Antibody swaps around a loop aspartate on a cupin domain

The most distinctive residue of this site is an aspartate on a loop, which both chains of the starting antibody Fv close around. The target is a Cupin type-2 domain-containing protein from Verrucomicrobiota. Every structure and change in binding here is computed, not measured.

Target sequence: MSFLNLEQLPFVGMSYEFAGEKQGAPFSAYIVTAKPGQGPPLHTHPYVEVAFTLEGCATITVGEETHEVNDGGIVVIPANTPHRFVNTGDATLRQIGIHASPRFIQTNLA

Starting design: VH: QVQLVQSGAEVKKPGASVKVSCKAFGYTFTDNAIHWVRQAPGQGLEWVGWIVPENGITRYAQKFQGRVTMTRDTSISTAYMELSRLRSDDTAVYYCARLSGELFNALDSWGQGTMVTVSS VL: DIQMTQSPSSVSASVGDRVTIACQASQYVNRFVNWYQQRPGKAPQLLIYKASNLNSGVPSRFSGSGSGTDFTLTINSLQPEDFATYYCQQKETSGSTFGGGTKLEIK

In silico complex, binder last:
């Protein structure tokens, strides 16, 4: 099926999961809907991730750098680089994390 | 209709504390952040901070860090701002305001204001 | 903290005039600037959000523009009810600041 609604995807923690291998796509994505204070632990992927902040405010750590981002912020996370984000704003964070793999692969560091 | 109703005027001596309440009506209180903004007589608006009612997370302007505490009671849809170690230059009208869920980053509904007067 | 410098601090104008109020941020704030109107003795009311979007019920004679650091509020064909104080507000990250205000007085 080529037409989907976000609500048809699994919702885990704070994200809808688009698994590319299940949909015939060469990538996967998290569609993040994070409440204030929510965020994943520090983790890595064996592939590049690009995070697009659509709405809200996030504090994002990539390697040893930490930055606040808002609407329109784009973060490129190199393969095998420790990273995390947290919603440090006063409203819902909406973000799309594109993973350069048809499968989600994650190693939690904390 | 969204409405924010604040507690009445307060007169305090220097060194005291004041706690202002802000009761929400006409929406789900836990859906939207509450901001606090003050205005000294004849002066402009000054942002004090915000609270997220759902989980109690707060952020304060640096100027007020260590003197302001924002809390809420979700069972009565009420937000509170407490300011300690009051000085004469804390004399102001204190407003609560709701962060819009739809307009994002905008304060779309304001309380009527609470006058706090600090005098010896 | 990001400072918002608002100018002019006051302006006298007549009904029917066009008035422009400026607001400048000390750092890049994207489009995250809101504008508020405050009538004497009243709480502020939201006019414009995200630099250029009119709040519901705001007359079309009000408009906003800008991004980055420079923002303007324009009132075309000033009406008697527009005599008030106007404030810009930035909300780029998790904090916020207001401009000093512009008092609009009848000439």
């Amino acid at each position: 099926m080529s037409f989907l609604n976000l609500e048809q995807l699994p919702f885990v923690g704070m994200s809808y999961e688009f698994a590319g291998e299940k949909q015939g796509a060469p990538f996967s994505a998290y569609i993040v809907t994070a409440k204030p204070g929510q965020g994943p632990p520090l983790h890595t992927h064996p592939y590049v991730e690009v995070a697009f902040t659509l709405e809200g405010c996030a504090t994002i750590t990539v390697g040893e750098e930490t930055h606040e981002v808002n609407d329109g912020g784009i973060v490129v996370i190199p393969a095998n680089t420790p990273h995390r984000f947290v919603n440090t704003g006063d409203a819902t964070l909406r973000q799309i994390g594109i993973h350069a793999s048809p499968r989600f692969i994650q190693t939690n560091l904390a | 209709q969204v409405q924010l109703v604040q507690s009445g005027a307060e007169v305090k001596k220097p060194g005291a504390s004041v706690k202002v309440s802000c009761k929400a009506f006409g929406y789900t209180f836990t859906d939207n952040a509450i901001h606090w903004v003050r205005q000294a007589p004849g002066q402009g608006l000054e942002w004090v901070g915000w609270i997220v009612p759902e989980n109690g997370i707060t952020r304060y302007a640096q100027k007020f860090q260590g003197r302001v505490t924002m809390t809420r009671d979700t069972s009565i849809s009420t937000a509170y701002m407490e300011l300690s170690r009051l000085r004469s230059d804390d004399t102001a009208v204190y407003y609560c305001a709701r962060l819009s869920g739809e307009l994002f980053n905008a304060l779309d509904s304001w309380g009527q204001g609470t006058m706090v007067t600090v005098s010896s | 903290d990001i400072q918002m410098t608002q100018s002019p601090s006051s302006v006298s104008a007549s009904v029917g005039d066009r008035v422009t109020i400026a607001c400048q941020a000390s750092q890049y704030v994207n489009r995250f600037v809101n504008w508020y109107q405050q009538r004497p003795g009243k709480a502020p009311q939201l006019l414009i959000y995200k630099a250029s979007n009119l709040n519901s019920g705001v007359p079309s004679r009000f408009s906003g523009s800008g991004s980055g650091t420079d923002f303007t509020l324009t009132i075309n064909s000033l009406q008697p009810e527009d005599f008030a104080t106007y404030y810009c507000q930035q909300k780029e990250t998790s904090g916020s600041t207001f401009g000093g205000g512009t008092k609009l007085e009848i000439k």

Numbering runs sequentially along each chain, with no antibody scheme. The aspartate is target D90. It forms a hydrogen bond with heavy H35 and a salt bridge with light K91, while heavy A33, W50, V52 and L99 surround it. Heavy E54 and N55 reach target K35 and P36, and the light chain also covers target E68, N70 and D71.

Heavy W50Y, in CDR-H2, leaves the antibody a much weaker predicted binder than the start. The tryptophan lies against target G89 and D90, whereas the tyrosine design has no reliably modelled binding mode. Glycine leaves its backbone open to a broad, flat ring, and tyrosine probably covers that surface less well. W50 stays.

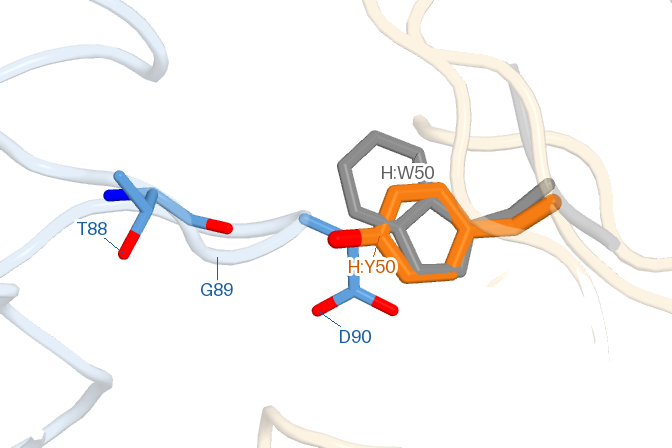
Heavy W50Y beside target T88, G89 and D90, with the old side chain gray, the new one orange and target residues blue. Only one of the repeated predictions is pictured each time, with dashes for its possible hydrogen bonds; the text counts only contacts that most of the models share.

In our computational screen, heavy G101E, in CDR-H3, is predicted to strengthen binding over the start. Glycine makes no lasting contact, but glutamate rests against target A91 and T92 and hydrogen-bonds to both the backbone and the side chain of T92. Heavy L99 also picks up target A91. A carboxylate can accept bonds from a backbone NH and a hydroxyl together, which likely explains the gain. This becomes the best design so far.

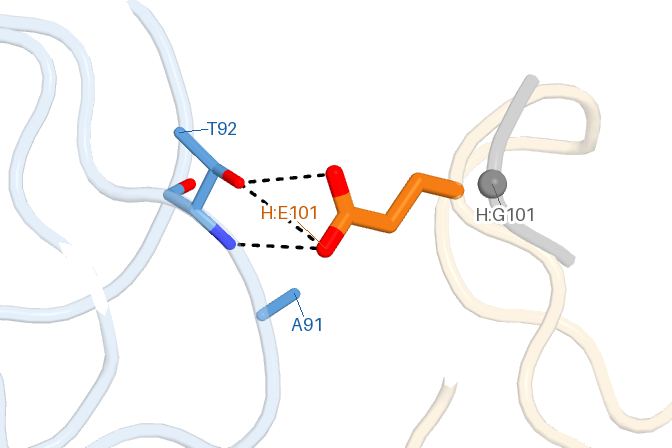
Heavy G101E with target A91 and T92.

Heavy A33R, in CDR-H1, on that design: probable impairment, and a large one. The alanine sits directly against target D90, and with arginine the complex cannot be placed with confidence. A positive charge beside an aspartate sounds attractive, but there is probably no room for so long a side chain. The swap is dropped.

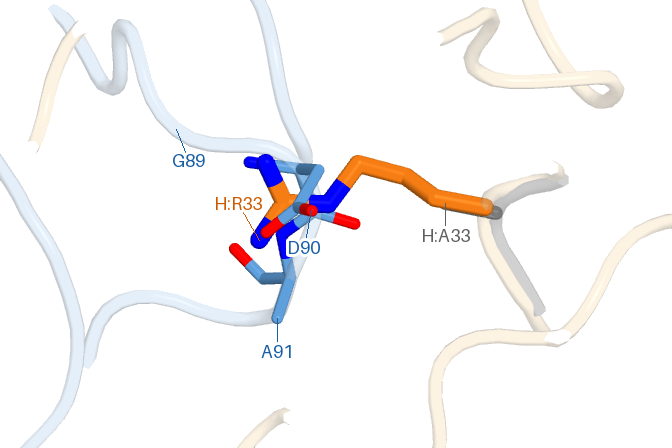
Heavy A33R laid onto the earlier design's pose, with target G89, D90 and A91.

If heavy L99H is introduced in CDR-H3, the predicted verdict is severe impairment relative to the best design so far. Leucine touches target D90 and A91, while histidine gives no dependable complex to inspect. A rigid, polar ring may fit poorly where a branched, nonpolar side chain sits, so leucine is kept.

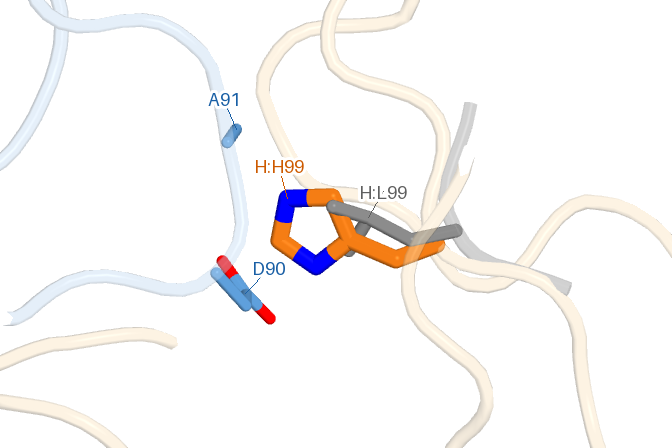
Heavy L99H superimposed on the earlier design's pose, near target D90 and A91.

According to the prediction, heavy L99Y makes the antibody far worse at holding the target than the best design so far. Again, no trustworthy arrangement replaces the leucine's contacts with target D90 and A91. Crowding by the larger ring is plausible, though only an inference, and this swap is also set aside.

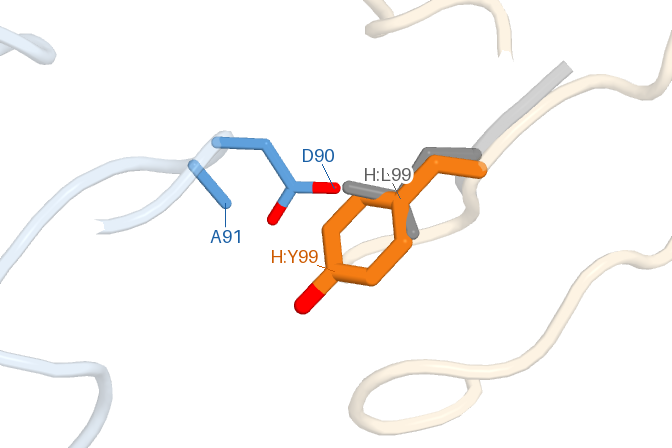
Heavy L99Y next to target D90 and A91.

Light K50G, in CDR-L2, leaves the antibody about as good a predicted binder as the best design so far. The lysine forms a salt bridge with target D71 in the start, but by now only grazes it. Glycine loses that touch, and heavy L99 loses target A91. Apparently neither contact is worth much, and the swap is not carried forward.

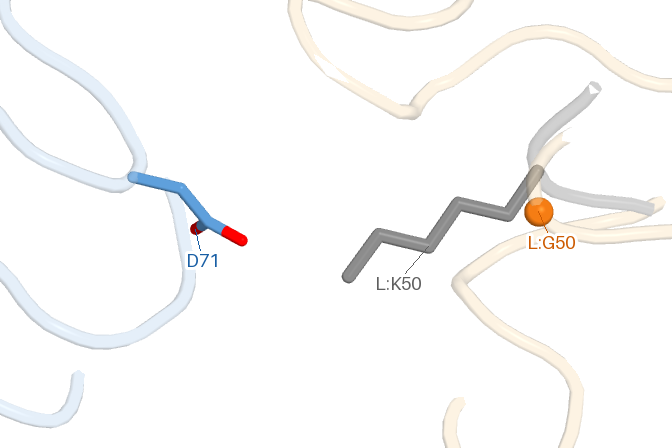
Light K50G with target D71.

Our screen predicts that light F32R, in CDR-L1, greatly strengthens binding. Phenylalanine merely leans on target D71. Arginine forms a salt bridge with it, hydrogen-bonds to its backbone and lies along target N70. Light T93 also gains contact with target E68 and a backbone hydrogen bond to N70, although heavy L99 eases away from target D90 and A91. Giving an acidic residue a charged partner probably drives the gain. The best design so far now carries heavy G101E and light F32R.

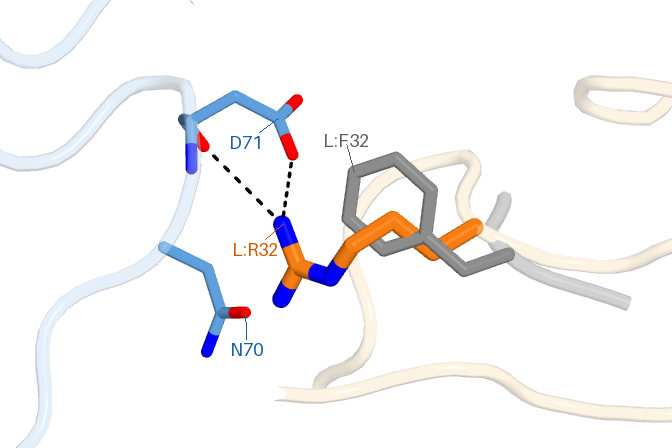
Light F32R alongside target N70 and D71.

Heavy L99W on this new background: a probable steep loss of binding. Leucine now only brushes target D90 and A91, and tryptophan brushes D90 alone. That small difference does not explain the result. The bulky ring may disturb neighbouring antibody residues, and it is not kept.

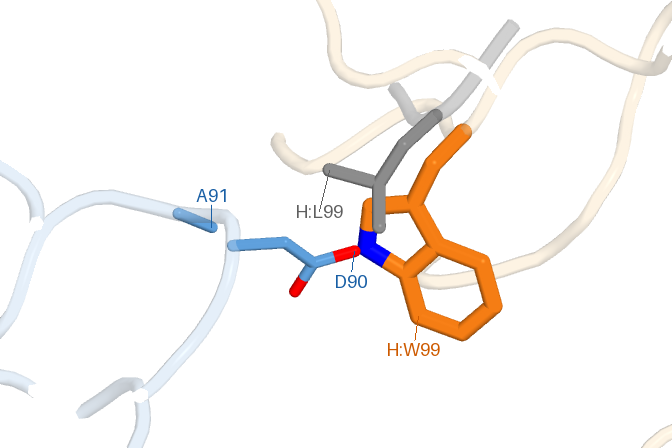
Heavy L99W near target D90 and A91.

If heavy A33K goes into the best design so far, the expected verdict is much poorer binding. Alanine's close fit against target D90 gives way to a complex too uncertain to interpret. Lysine is slimmer than arginine yet fares badly too, suggesting that limited space outweighs any charge attraction. Alanine remains.

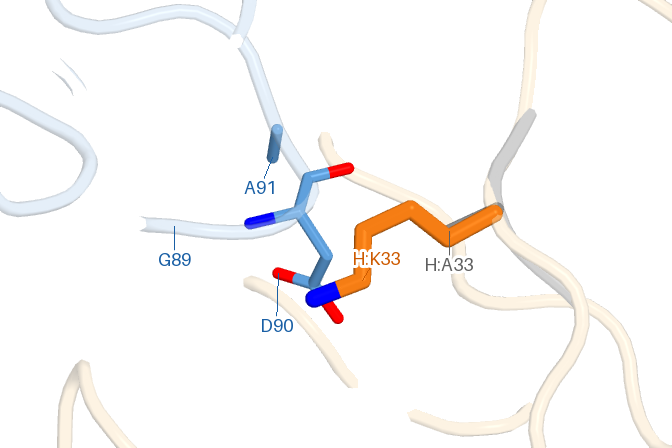
Heavy A33K laid onto the earlier design's pose, with target G89, D90 and A91.

By the prediction, light N55Q, in CDR-L2, makes the antibody neither clearly better nor worse at holding the target. Neither amide makes a steady target contact, so a neutral result is reasonable for this conservative swap. Heavy L99 settles back against target D90 with no evident benefit, and the best design so far is unchanged.

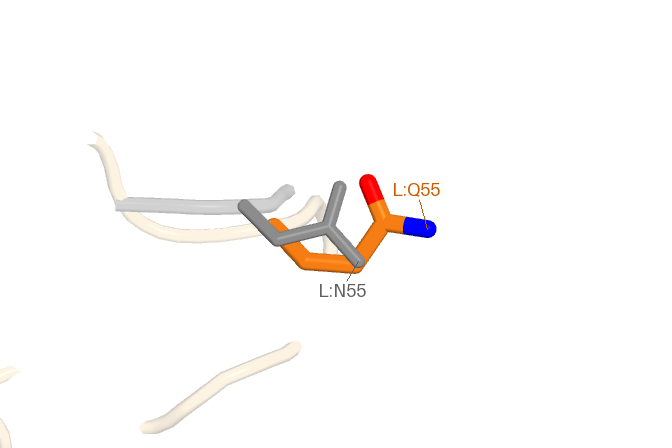
Light N55Q, with no target residue close enough to be drawn.

Heavy L99G leaves a far weaker binder, as modelled, than the best design so far. The leucine's faint contacts with target D90 and A91 vanish. Heavy E101 also stops nestling against target A91 and T92, and light T93 loses a contact with target C57, though heavy F104 gains one with target E55. Since both rings and side-chain removal do badly, leucine probably serves as a correctly sized support for CDR-H3. It stays.

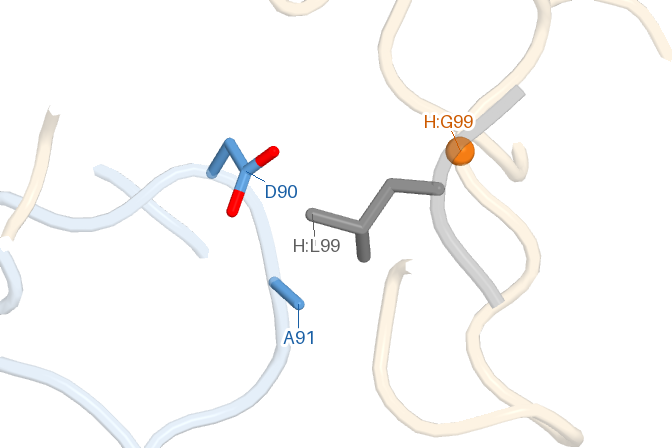
Heavy L99G with target D90 and A91.

In the screen, heavy E101V is predicted to weaken binding relative to the best design so far. Valine keeps none of the glutamate's contacts with target A91 and T92, and heavy L99 returning to target D90 does not compensate. A short, nonpolar side chain cannot make the hydrogen bonds to T92, which is the likely cost. Glutamate is retained.

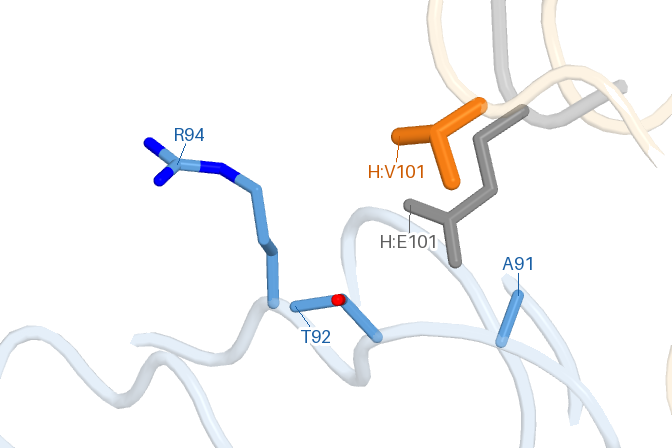
Heavy E101V with target A91, T92 and R94.

Heavy E101D against the same design: probable impairment. Aspartate preserves the charge but also loses hold of target A91 and T92, while heavy L99 again regains target D90. Being one methylene shorter, it presumably cannot reach. Taken with valine, this suggests the position needs hydrogen-bond acceptors at the proper distance, so glutamate stays.

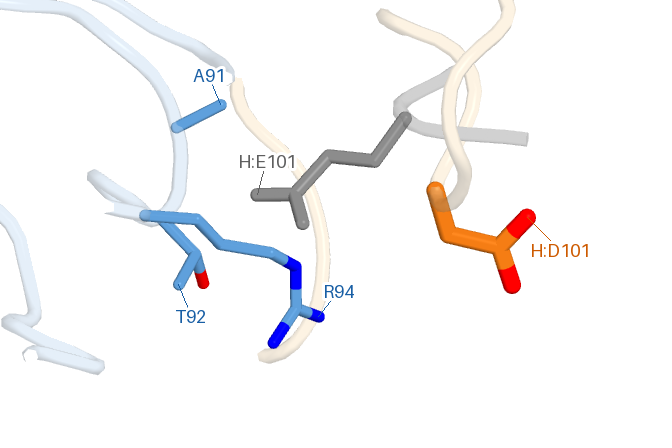
Heavy E101D beside target A91, T92 and R94.

If heavy A33S is introduced, the computed verdict is essentially no change. Serine keeps alanine's contact with target D90 and adds a hydrogen bond to its backbone. That bond may only repay the cost of taking a hydroxyl out of water. The result fits a position that accepts small side chains, and the best design so far keeps alanine.

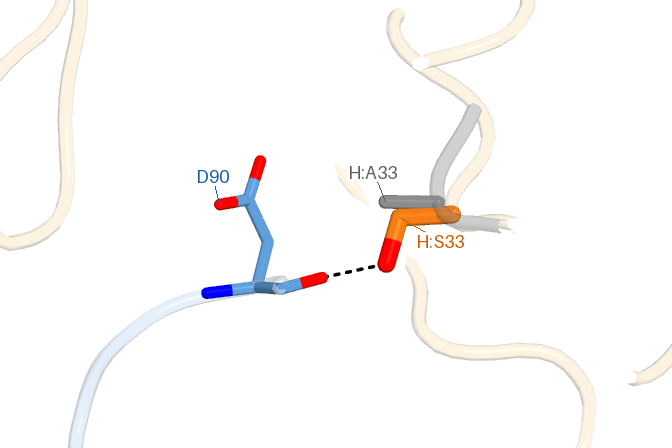
Heavy A33S with target D90.

According to the prediction, heavy W50H makes the antibody worse at holding the target than the best design so far. Histidine still meets target D90 but no longer covers G89. As with tyrosine, a single ring seems unable to replace the full indole surface, and tryptophan is kept.

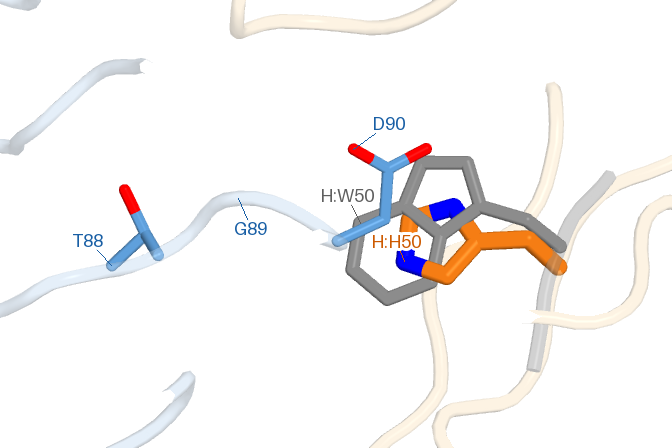
Heavy W50H near target T88, G89 and D90.

Light K91A, in CDR-L3, is expected to leave a much weaker binder than the best design so far. The salt bridge to target D90 goes, and alanine makes no stable contact. Light R32 also slips off target N70, light T93 leaves target C57 and E68, and light E92 ends up near the like-charged target D71. The lysine probably both offsets the enclosed aspartate's charge and helps seat the light chain, so it remains.

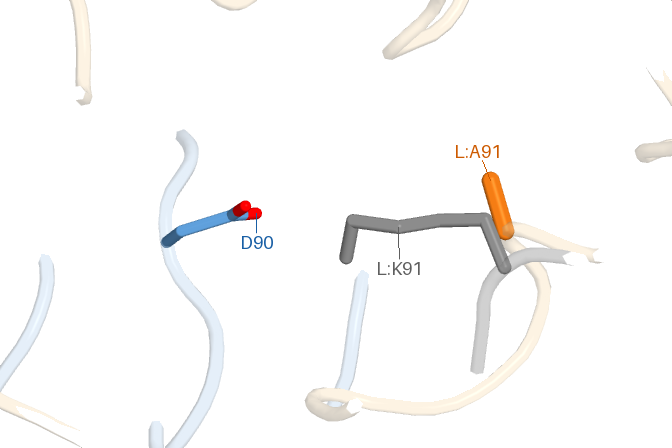
Light K91A with target D90.

Our screen predicts that light E92Y, also in CDR-L3, strengthens binding over the best design so far. Glutamate only skims target N70, whereas tyrosine lies against N70 and D71. Light S94 gains a hydrogen bond to target E68, while light R32 gives up target N70 and light T93 gives up target C57 and E68. The benefit may come from the ring's broader contact, from removing a negative charge near D71, or from both. The swap is kept.

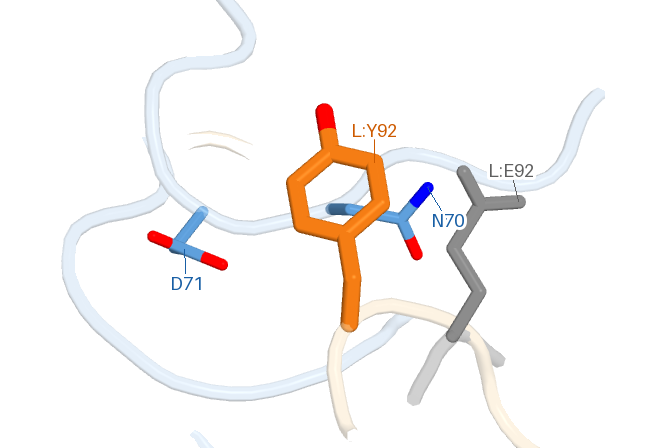
Light E92Y alongside target N70 and D71.

The best design overall combines heavy G101E with light F32R/E92Y. It is predicted to bind far better than the start, and its interface is modelled with confidence.

Final design: VH: QVQLVQSGAEVKKPGASVKVSCKAFGYTFTDNAIHWVRQAPGQGLEWVGWIVPENGITRYAQKFQGRVTMTRDTSISTAYMELSRLRSDDTAVYYCARLSEELFNALDSWGQGTMVTVSS VL: DIQMTQSPSSVSASVGDRVTIACQASQYVNRRVNWYQQRPGKAPQLLIYKASNLNSGVPSRFSGSGSGTDFTLTINSLQPEDFATYYCQQKYTSGSTFGGGTKLEIK

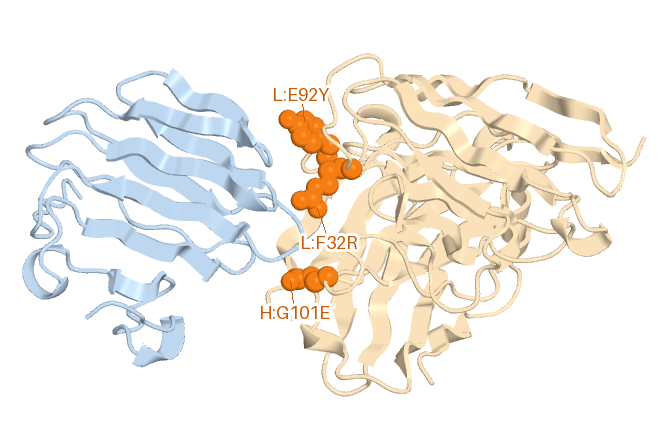
The whole final complex, with the target pale blue, the binder pale orange and the side chains that differ from the start as orange spheres.

The predictions favor a snug pocket around target D90, with light K91 supplying positive charge, heavy H35 a hydrogen bond and heavy W50 a broad ring that extends over target G89. Heavy position 33 should be small, either alanine or serine. Heavy position 99 does best as leucine, despite having little direct contact. Heavy V52, E54 and N55 hold the neighbouring target K35 and P36, although they, like heavy H35, are not tested by any swap.

Beyond that pocket, the predictions favor a glutamate at heavy position 101 to reach target T92, an arginine at light position 32 to pair with target D71, and a tyrosine at light position 92 to cover target N70 and D71. Light N30 and S94 add hydrogen bonds to target D71 and E68, respectively, while light positions 50 and 55 seem indifferent to the swaps tried. The things to avoid are long basic side chains at heavy 33, smaller rings at heavy 50, rings or glycine at heavy 99, shorter side chains at heavy 101, and loss of the lysine at light 91.